# Shaping a minibinder against StrF

One leucine on a strand of the target StrF, the streptomycin biosynthesis protein from Eubacteriales, lay beneath several binder side chains at once. Around it were more hydrophobic residues and a few charged ones, all facing an 88-residue minibinder. Structures and outcomes alike were computed rather than measured, so every verdict on binding is a prediction.

Target sequence, possibly a single domain: MPNNNKIAFITCVNNEDVYSTCLDRINNLFIPYNYEIEIIPIRDSPNICNSYNKAIQQSDAKYKVYLHQDTLIVYINFISSILEIFIKNPDIGMLGVIGCKKIPTNGIWWDSIQKVGRIIESSSGNLKLINYNPSKPIEYVEAVDGLIMITQYDTEWREDLFSGCHFYDISQCIEFKRNNYKIAIPMQSTVWCIHDSGVANLDKYHTYKNIFLEEYVNLI

Starting binder: HRRAKRVHVIQSKDDAEELLLMVIYYDGIVNVFEIKHSDLIYLSEVDGRIYYFYELQDGDQTFPIYIVEVDGELSVDRVIDDDGNVVQ

The predicted pose of the binder on its target:
């Protein structure tokens, strides 16, 4: 039985200095009365999917926030807002902060012409706003970015397919839809997250893209 | 009053009119405010630097903010809080 009053924050950690800032932001969040948080840094796992599956086995929290070590939550009422949405919407299995309404046929969500959401991007100290904020309180989407993925139900992460840092997030969105859950991006009255993405390593990107398309092409 | 530590001006990648002001407080609180570039009050241009003014309200606090633009990039030049302290 999941603990309905517990939120786990789950991060795959390989850089403690980067993670310390992420953790400081989490510790500054307002925690609603009778709720507790659980901090789950995973340090000794071969990949993100394996780490997230370990967290599912380890934690009884109903609510799980999967976030990168370089994701900074700057919206103090983040916990209250996600709880209000999930409690009112039991058919929503996942929330994110940026993504797309329709996954493009090439599988690359940021190529979508219907991007949704809002983040502050940080690259080498330069902050830029990426803004596709929905006008409705909740926008239903096909994909959300893995910088932060917030769930109220547990679904296995496809570590059988993805052992790197690419496409595990879009895959998880499709797996949630296979389980008849909706995925949504809430309107952000203020920016919720800063993401310091750095320089992406794309060497294995096309390998995981091809694996993704082979598995999911008939579902997108 | 809650004491501000730093103010950032943040430009949108896709819309030159969209700006954010982000106020970081010493107690760890972060407040983000949407403004428009056209809300900035032009002051002067000196040696390729364009100076603007904006008065930000955060609750009952008022922050006079001086913004400088160099080669299209905005940054905060200086901020003074309600108590007369310089905010970095």
């Amino acid at each position: 039985m999941p603990n309905n009053n517990k939120i786990a924050f789950i991060t795959c950690v390989n850089n403690e200095d980067v993670y310390s800032t992420c953790l400081d932001r989490i510790n500054n969040l307002f925690i609603p009365y009778n709720y507790e948080i659980e901090i789950i840094p995973i340090r000794d796992s071969p990949n993100i999917c394996n780490s997230y599956n370990k967290a599912i086995q380890q934690s009884d929290a109903k609510y799980k926030v999967y976030l990168h070590q370089d994701t900074l939550i700057v919206y103090i009422n983040f916990i209250s807002s996600i709880l209000e949405i999930f409690i009112k919407n039991p058919d929503i299995g996942m929330l994110g902060v940026i993504g797309c309404k329709k996954i493009p046929t090439n599988g690359i969500w940021w190529d979508s012409i219907q991007k949704v959401g809002r983040i502050i991007e940080s690259s080498s100290g330069n902050l830029k706003l990426i803004n596709y904020n929905p006008s409705k309180p909740i926008e239903y989407v096909e994909a959300v970015d893995g910088l932060i993925m917030i769930t109220q139900y547990d679904t296995e992460w496809r570590e059988d397919l993805f052992s790197g840092c690419h496409f595990y997030d879009i895959s998880q969105c499709i797996e949630f839809k296979r389980n008849n859950y909706k995925i949504a991006i809430p309107m952000q009255s203020t920016v919720w997250c800063i993401h310091d993405s750095g320089v992406a390593n794309l060497d294995k990107y096309h390998t995981y893209k091809n694996i993704f398309l082979e598995e999911y092409v008939n579902l997108i | 009053h809650r004491r501000a530590k730093r103010v950032h001006v943040i430009q949108s990648k896709d819309d030159a009119e969209e700006l954010l002001l982000m106020v970081i407080y010493y107690d760890g609180i972060v407040n983000v405010f949407e403004i428009k570039h056209s809300d900035l009050i032009y002051l002067s241009e000196v040696d390729g630097r364009i100076y603007y003014f904006y008065e930000l309200q955060d609750g009952d606090q008022t922050f006079p903010i001086y913004i400088v633009e160099v080669d299209g990039e905005l940054s905060v030049d200086r901020v003074i809080d309600d108590d007369g302290n310089v905010v970095q």

The starting binder's Gln11 and Lys13 made backbone hydrogen bonds with that leucine, the target's Leu129. Each mutant carried swaps in the binder and was compared with the current lead, at first the starting design.

## 1. Glu18→Tyr + Glu73→Gln

What Glu18→Tyr + Glu73→Gln did, basically, was cut predicted binding sharply. The binder's Glu18 had hydrogen-bonded to the target's Asn131, and its Glu73 had formed a salt bridge with the target's Lys128. The mutant could not be placed reliably. A bulky ring, the lost charge pair or both may have been responsible.

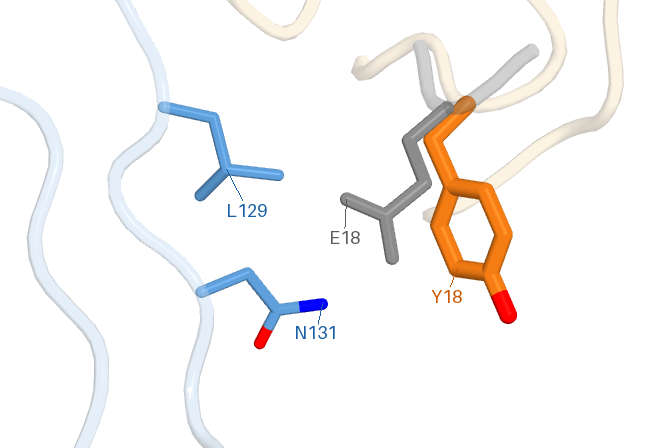
Glu18→Tyr near the target's Leu129 and Asn131, with the old side chain gray, the new one orange and target residues blue. Here and below, any dashes link polar atoms that lie close in one sampled model; the description keeps to bonds found in a majority of the models.

## 2. His8→Tyr

Versus the current lead, the His8→Tyr mutant was predicted to be the stronger binder. Both rings, on the binder's first strand, rested against the target's Leu127. Tyrosine's larger ring probably covered that leucine better. This mutant became the current lead.

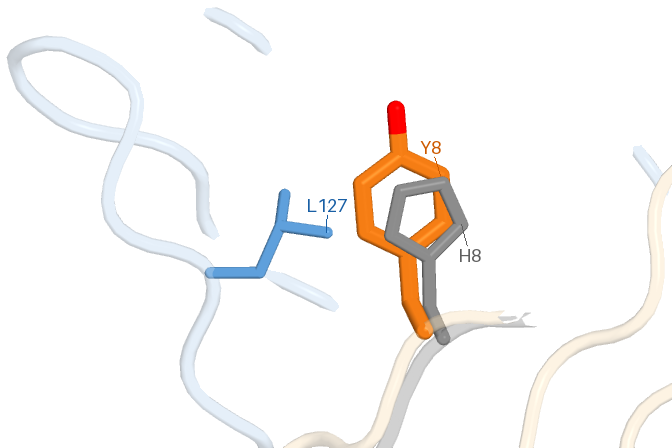
His8→Tyr beside the target's Leu127.

## 3. Lys36→Arg

The binder was altered by Lys36→Arg, and its predicted grip stayed about the same. Neither side chain made lasting contact with the target from this spot on the third strand, and the positive charge was preserved. The swap was not kept.

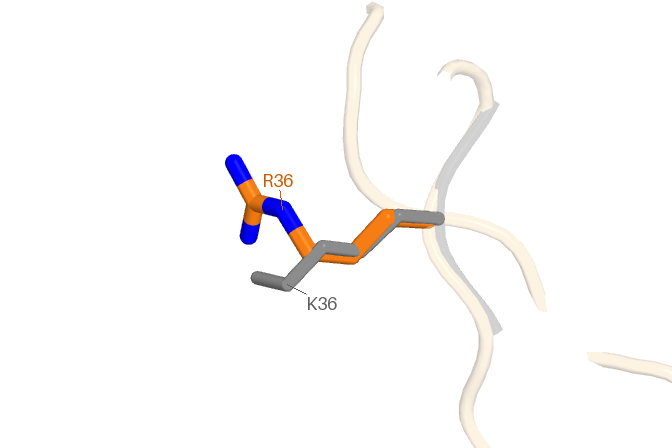
Lys36→Arg, with no target residue close enough to draw.

## 4. Glu34→Asp

Glu34→Asp boosted predicted binding. Both acids formed a salt bridge from the third strand to the target's Arg118, but aspartate is one methylene shorter. The binder's Val32 gained a backbone hydrogen bond to the target's Thr190, and both Val32 and Leu20 now met the target's Val191. Meanwhile, the binder's Glu18 lost its packing against the target's Leu129 and Asn131.

The shorter acid plausibly let the strand settle closer to the target's loop. This mutant became the current lead.

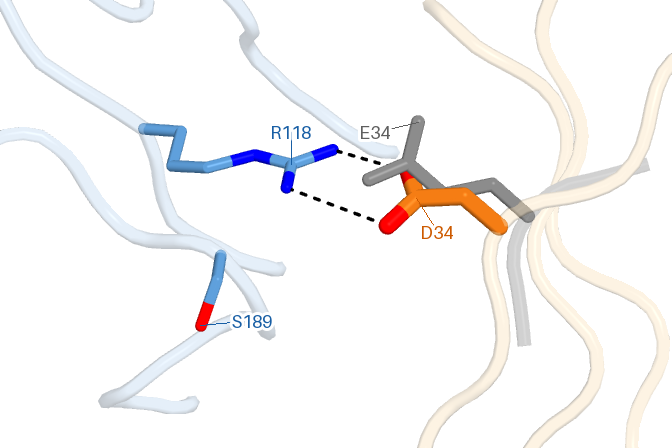
Glu34→Asp near the target's Arg118 and Ser189.

## 5. Leu20→Phe + Asp27→Glu

Against the current lead, Leu20→Phe + Asp27→Glu was predicted to bind far more weakly, and its position on the target was uncertain. The binder's Leu20, on the second strand, had nestled among the target's Ile120, Leu129 and Val191, while its loop residue Asp27 only grazed the target's Asn28. Crowding by the phenyl ring seemed the likelier cause, though the swaps were not separated.

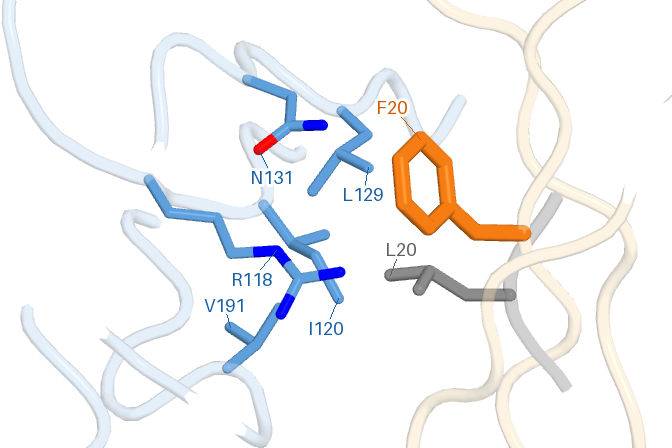
Leu20→Phe among the target's Arg118, Ile120, Leu129, Asn131 and Val191.

## 6. Glu18→Leu + Asp82→Ser

With Glu18→Leu + Asp82→Ser, the binder's modeled grip tightened. On the second strand, position 18 traded its hydrogen bond to the target's Asn131 for packing against Asn131 and Leu129, while the binder's Leu20 lost touch with the target's Val191. Loop position 82 had no stable target contact before or after.

Extra nonpolar cover for Leu129 was a reasonable explanation, but neither swap was tested alone. Both were carried into the current lead.

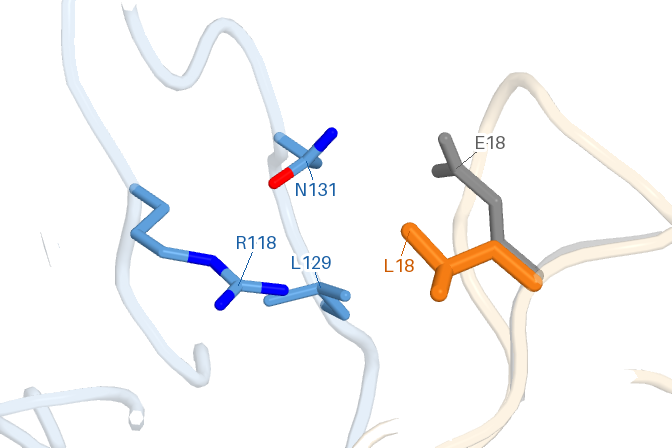
Glu18→Leu near the target's Arg118, Leu129 and Asn131.

## 7. Leu20→Asn + Asp34→Glu

What Leu20→Asn + Asp34→Glu did was greatly reduce predicted binding, leaving no trustworthy model of the complex. The binder's Leu20 had lain against the target's Ile120 and Leu129, which offer a polar amide no side-chain hydrogen bonds. The other swap lengthened the acid paired with the target's Arg118. Both may have contributed.

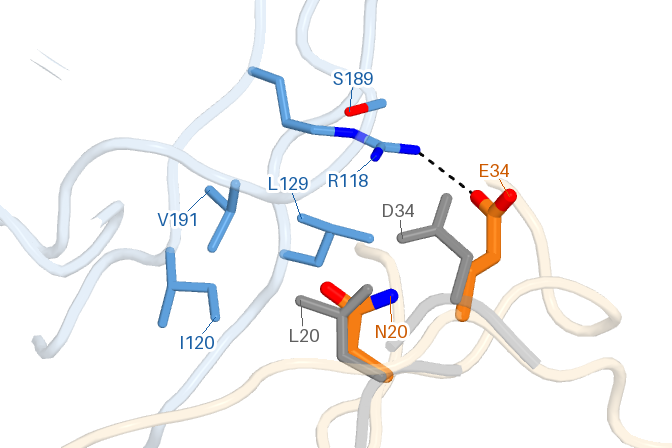
Leu20→Asn + Asp34→Glu near the target's Arg118, Ile120, Leu129, Ser189 and Val191.

## 8. Val32→Gly

Versus the current lead, Val32→Gly was expected to be a much weaker binder, with no dependable docking arrangement. The binder's Val32 had touched the target's Val191 and hydrogen-bonded through its backbone to the target's Thr190. Glycine can still make backbone bonds, but it probably sacrificed both the packing and valine's preference for a strand.

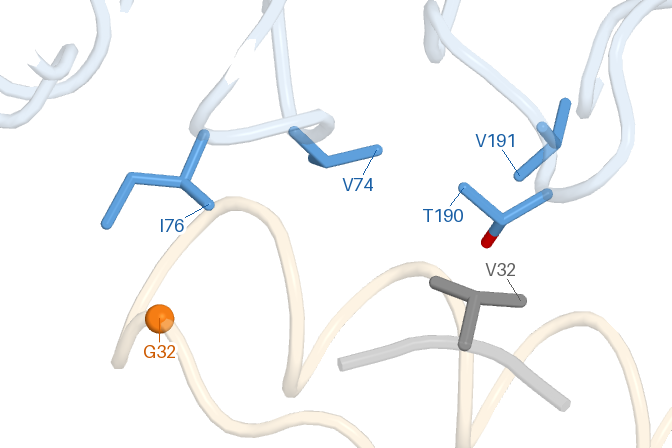
Val32→Gly, laid onto the earlier design's pose, near the target's Val74, Ile76, Thr190 and Val191.

## 9. Asp14→Asn + Glu73→Asp

The binder was altered by Asp14→Asn + Glu73→Asp, and its predicted grip loosened. Its loop residue Asp14 had hydrogen-bonded to the target's Tyr132. Asparagine instead leaned on that tyrosine and bonded to the backbone of the target's Asn131.

On the binder's seventh strand, Asp73 hardly reached the target's Lys128, and the salt bridge vanished. Shortening an acid could thus break a charge pair, although each swap's share of the loss was unknown.

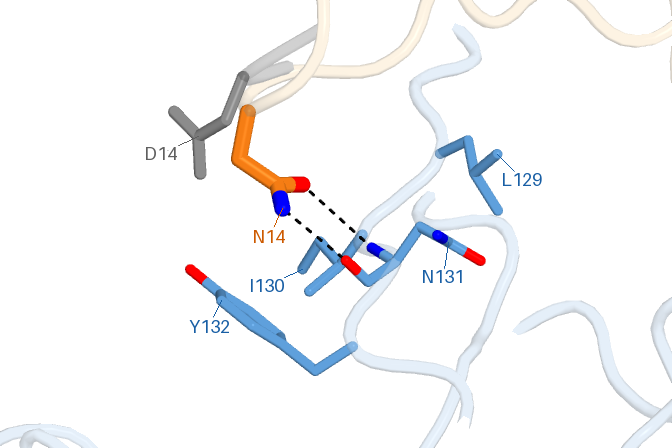
Asp14→Asn near the target's Leu129, Ile130, Asn131 and Tyr132.

## 10. Asp34→Tyr

Asp34→Tyr lowered predicted binding steeply. The salt bridge to the target's Arg118 gave way to a hydrogen bond, and the tyrosine also pressed against the target's Arg118 and Leu129 and bonded to its Val191 backbone. However, the binder's Ser12 lost contact with Leu129, and its Val32 lost the backbone bond to the target's Thr190. The ring's new contacts apparently could not repay the lost charge and disturbed neighbors.

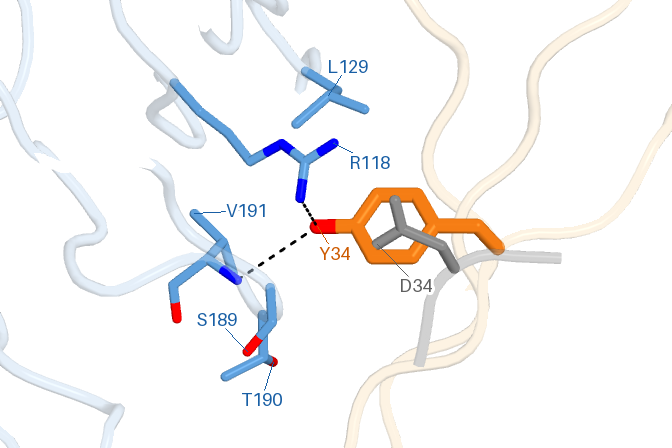
Asp34→Tyr among the target's Arg118, Leu129, Ser189, Thr190 and Val191.

## 11. Leu20→Phe + Glu73→Asp

Compared with the current lead, Leu20→Phe + Glu73→Asp was predicted to be far weaker, and no convincing bound structure emerged. The swaps put at risk the binder's fit against the target's Ile120 and Leu129 and its salt bridge to Lys128. Phenylalanine had now appeared in two severe losses, which suggested limited room at position 20 without isolating the cause.

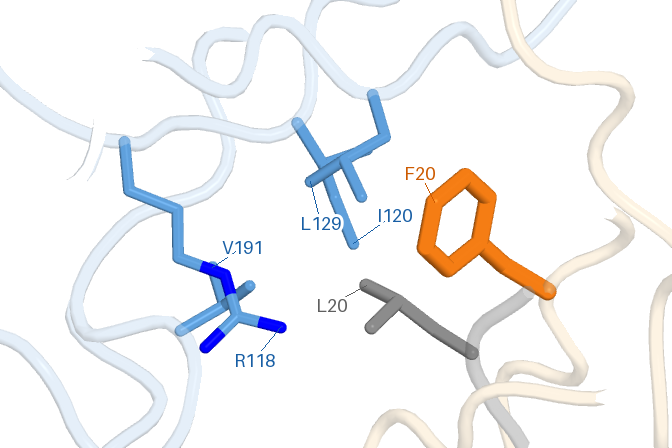
Leu20→Phe near the target's Arg118, Ile120, Leu129 and Val191.

## 12. Tyr8→Ile

With Tyr8→Ile, the binder's modeled grip loosened drastically, and its placement became uncertain. Tyrosine had lain against the target's Leu127, as histidine had before it. Isoleucine is hydrophobic but compact and branched, so this contact seemed to depend on a broad, flat ring.

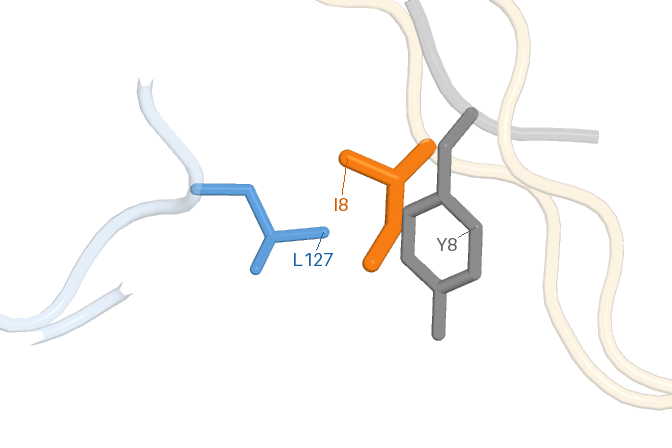
Tyr8→Ile beside the target's Leu127.

## 13. Val30→Ile

What Val30→Ile did, basically, was leave predicted binding about as it was. The longer side chain on the third strand still met the target's Val74 and also reached its Arg25. There seemed to be room for the added carbon but little benefit, and the current lead kept valine.

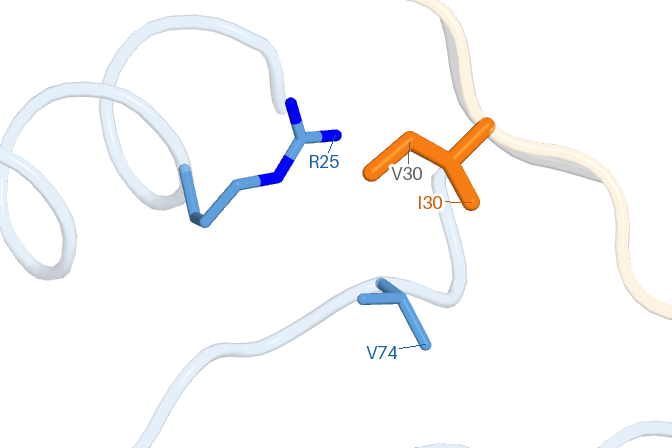
Val30→Ile near the target's Arg25 and Val74.

## 14. Gln11→Gly + Asp14→Trp

Versus the current lead, Gln11→Gly + Asp14→Trp was predicted to bind much more weakly. The binder's Gly11 retained the backbone bond to the target's Leu129, but neighboring Ile10 lost its contact with that leucine. Trp14 only brushed the target's Tyr132, where aspartate had hydrogen-bonded. A more flexible first strand, the missing polar bond or both could have explained the drop.

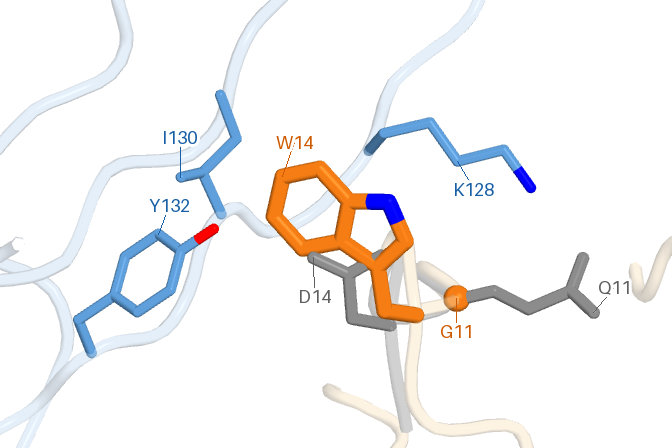
Gln11→Gly + Asp14→Trp near the target's Lys128, Ile130 and Tyr132.

## 15. Met22→Asn

The binder was altered by Met22→Asn, and its predicted grip weakened severely, with no reliable bound position. Methionine had extended from the second strand to the target's Ile194. A short, polar amide probably could neither span that distance nor suit the hydrophobic surface.

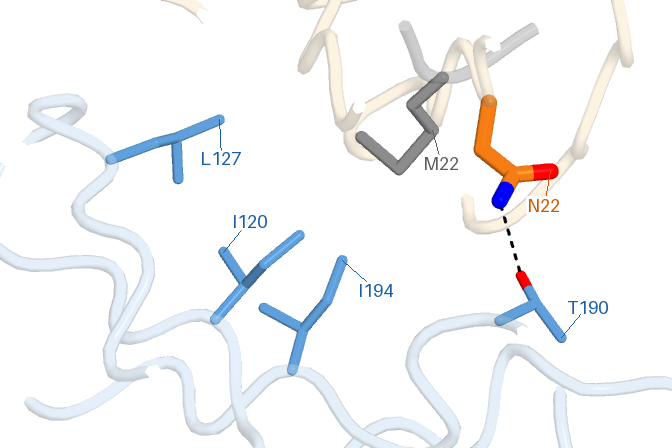
Met22→Asn near the target's Ile120, Leu127, Thr190 and Ile194.

## 16. Asp34→Glu

Asp34→Glu reduced predicted binding. The salt bridge to the target's Arg118 survived, but the binder's Val32 lost its contacts with the target's Thr190 and Val191. This mirrored mutant 4 and supported the inference that the acid's length governed how the neighboring stretch of strand sat.

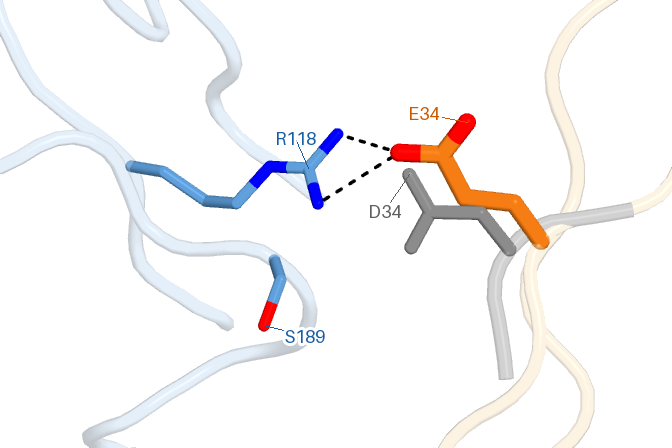
Asp34→Glu near the target's Arg118 and Ser189.

## 17. Leu18→Glu + Asp34→Gly

Against the current lead, Leu18→Glu + Asp34→Gly was expected to be a far weaker binder. The binder's Glu18 kept the packing against the target's Leu129 and Asn131 and regained the hydrogen bond to Asn131. Gly34 offered the target's Arg118 no partner, and the binder's Val32 slipped off the target's Val191. The lost contacts pointed toward the glycine, though the pairing left that unproven.

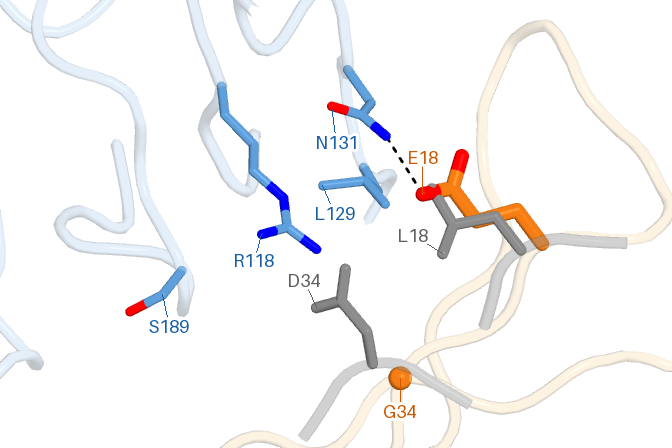
Leu18→Glu + Asp34→Gly near the target's Arg118, Leu129, Asn131 and Ser189.

## 18. Ile10→Leu

With Ile10→Leu, the modeled grip loosened greatly, and the binder could not be positioned with confidence. From the first strand, Ile10 had fitted against the target's Ile120, Leu127, Lys128 and Leu129. Leucine has the same atoms but branches farther from the backbone, so shape and strand preference probably mattered here as well as hydrophobicity.

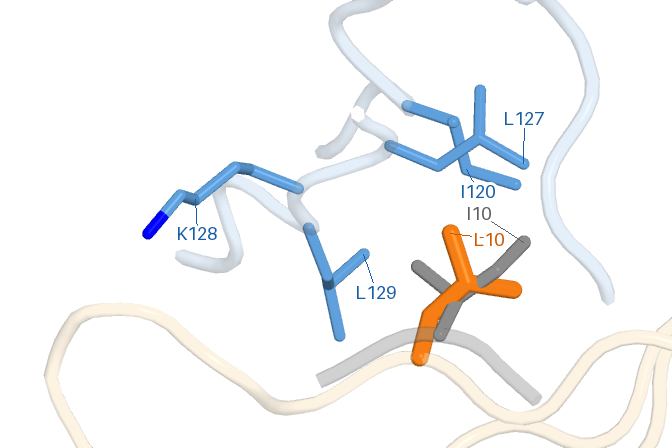
Ile10→Leu among the target's Ile120, Leu127, Lys128 and Leu129.

## The final design

The best design overall was mutant 6, carrying His8→Tyr + Glu18→Leu + Glu34→Asp + Asp82→Ser. It was predicted to bind far better than the start, and its interface was modeled with confidence.

Final binder: HRRAKRVYVIQSKDDAELLLLMVIYYDGIVNVFDIKHSDLIYLSEVDGRIYYFYELQDGDQTFPIYIVEVDGELSVDRVIDSDGNVVQ

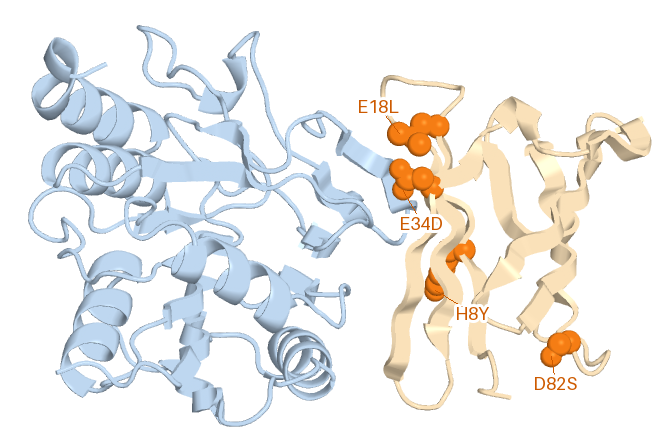
The whole final complex, with the target pale blue, the binder pale orange and side chains that differ from the start as orange spheres.

## What this target wants from a binder

The predictions favored closely fitted side chains around the backbone bonds from the binder's Gln11 and Lys13 to the target's Leu129. They preferred a tyrosine ring at binder position 8 over the target's Leu127, β-branched isoleucine at 10, methionine at 22 reaching the target's Ile194, and valine at 32 against its Val191. Leucines at binder positions 18 and 20 also appeared to suit Leu129, though that evidence came from paired swaps.

Among polar contacts, the predictions favored a short aspartate at binder position 34 for the target's Arg118. Less directly, they supported the longer glutamate at 73 for its Lys128 and aspartate at 14 for its Tyr132. Conservative swaps at binder positions 30 and 36 made little difference.

The changes to avoid, on these predictions, were glycine in the contacting strands, polar amides against the hydrophobic patch, and bulky rings at 34 and probably 20. Added contacts were a poor guide on their own, since a swap could gain them while its neighbors lost theirs.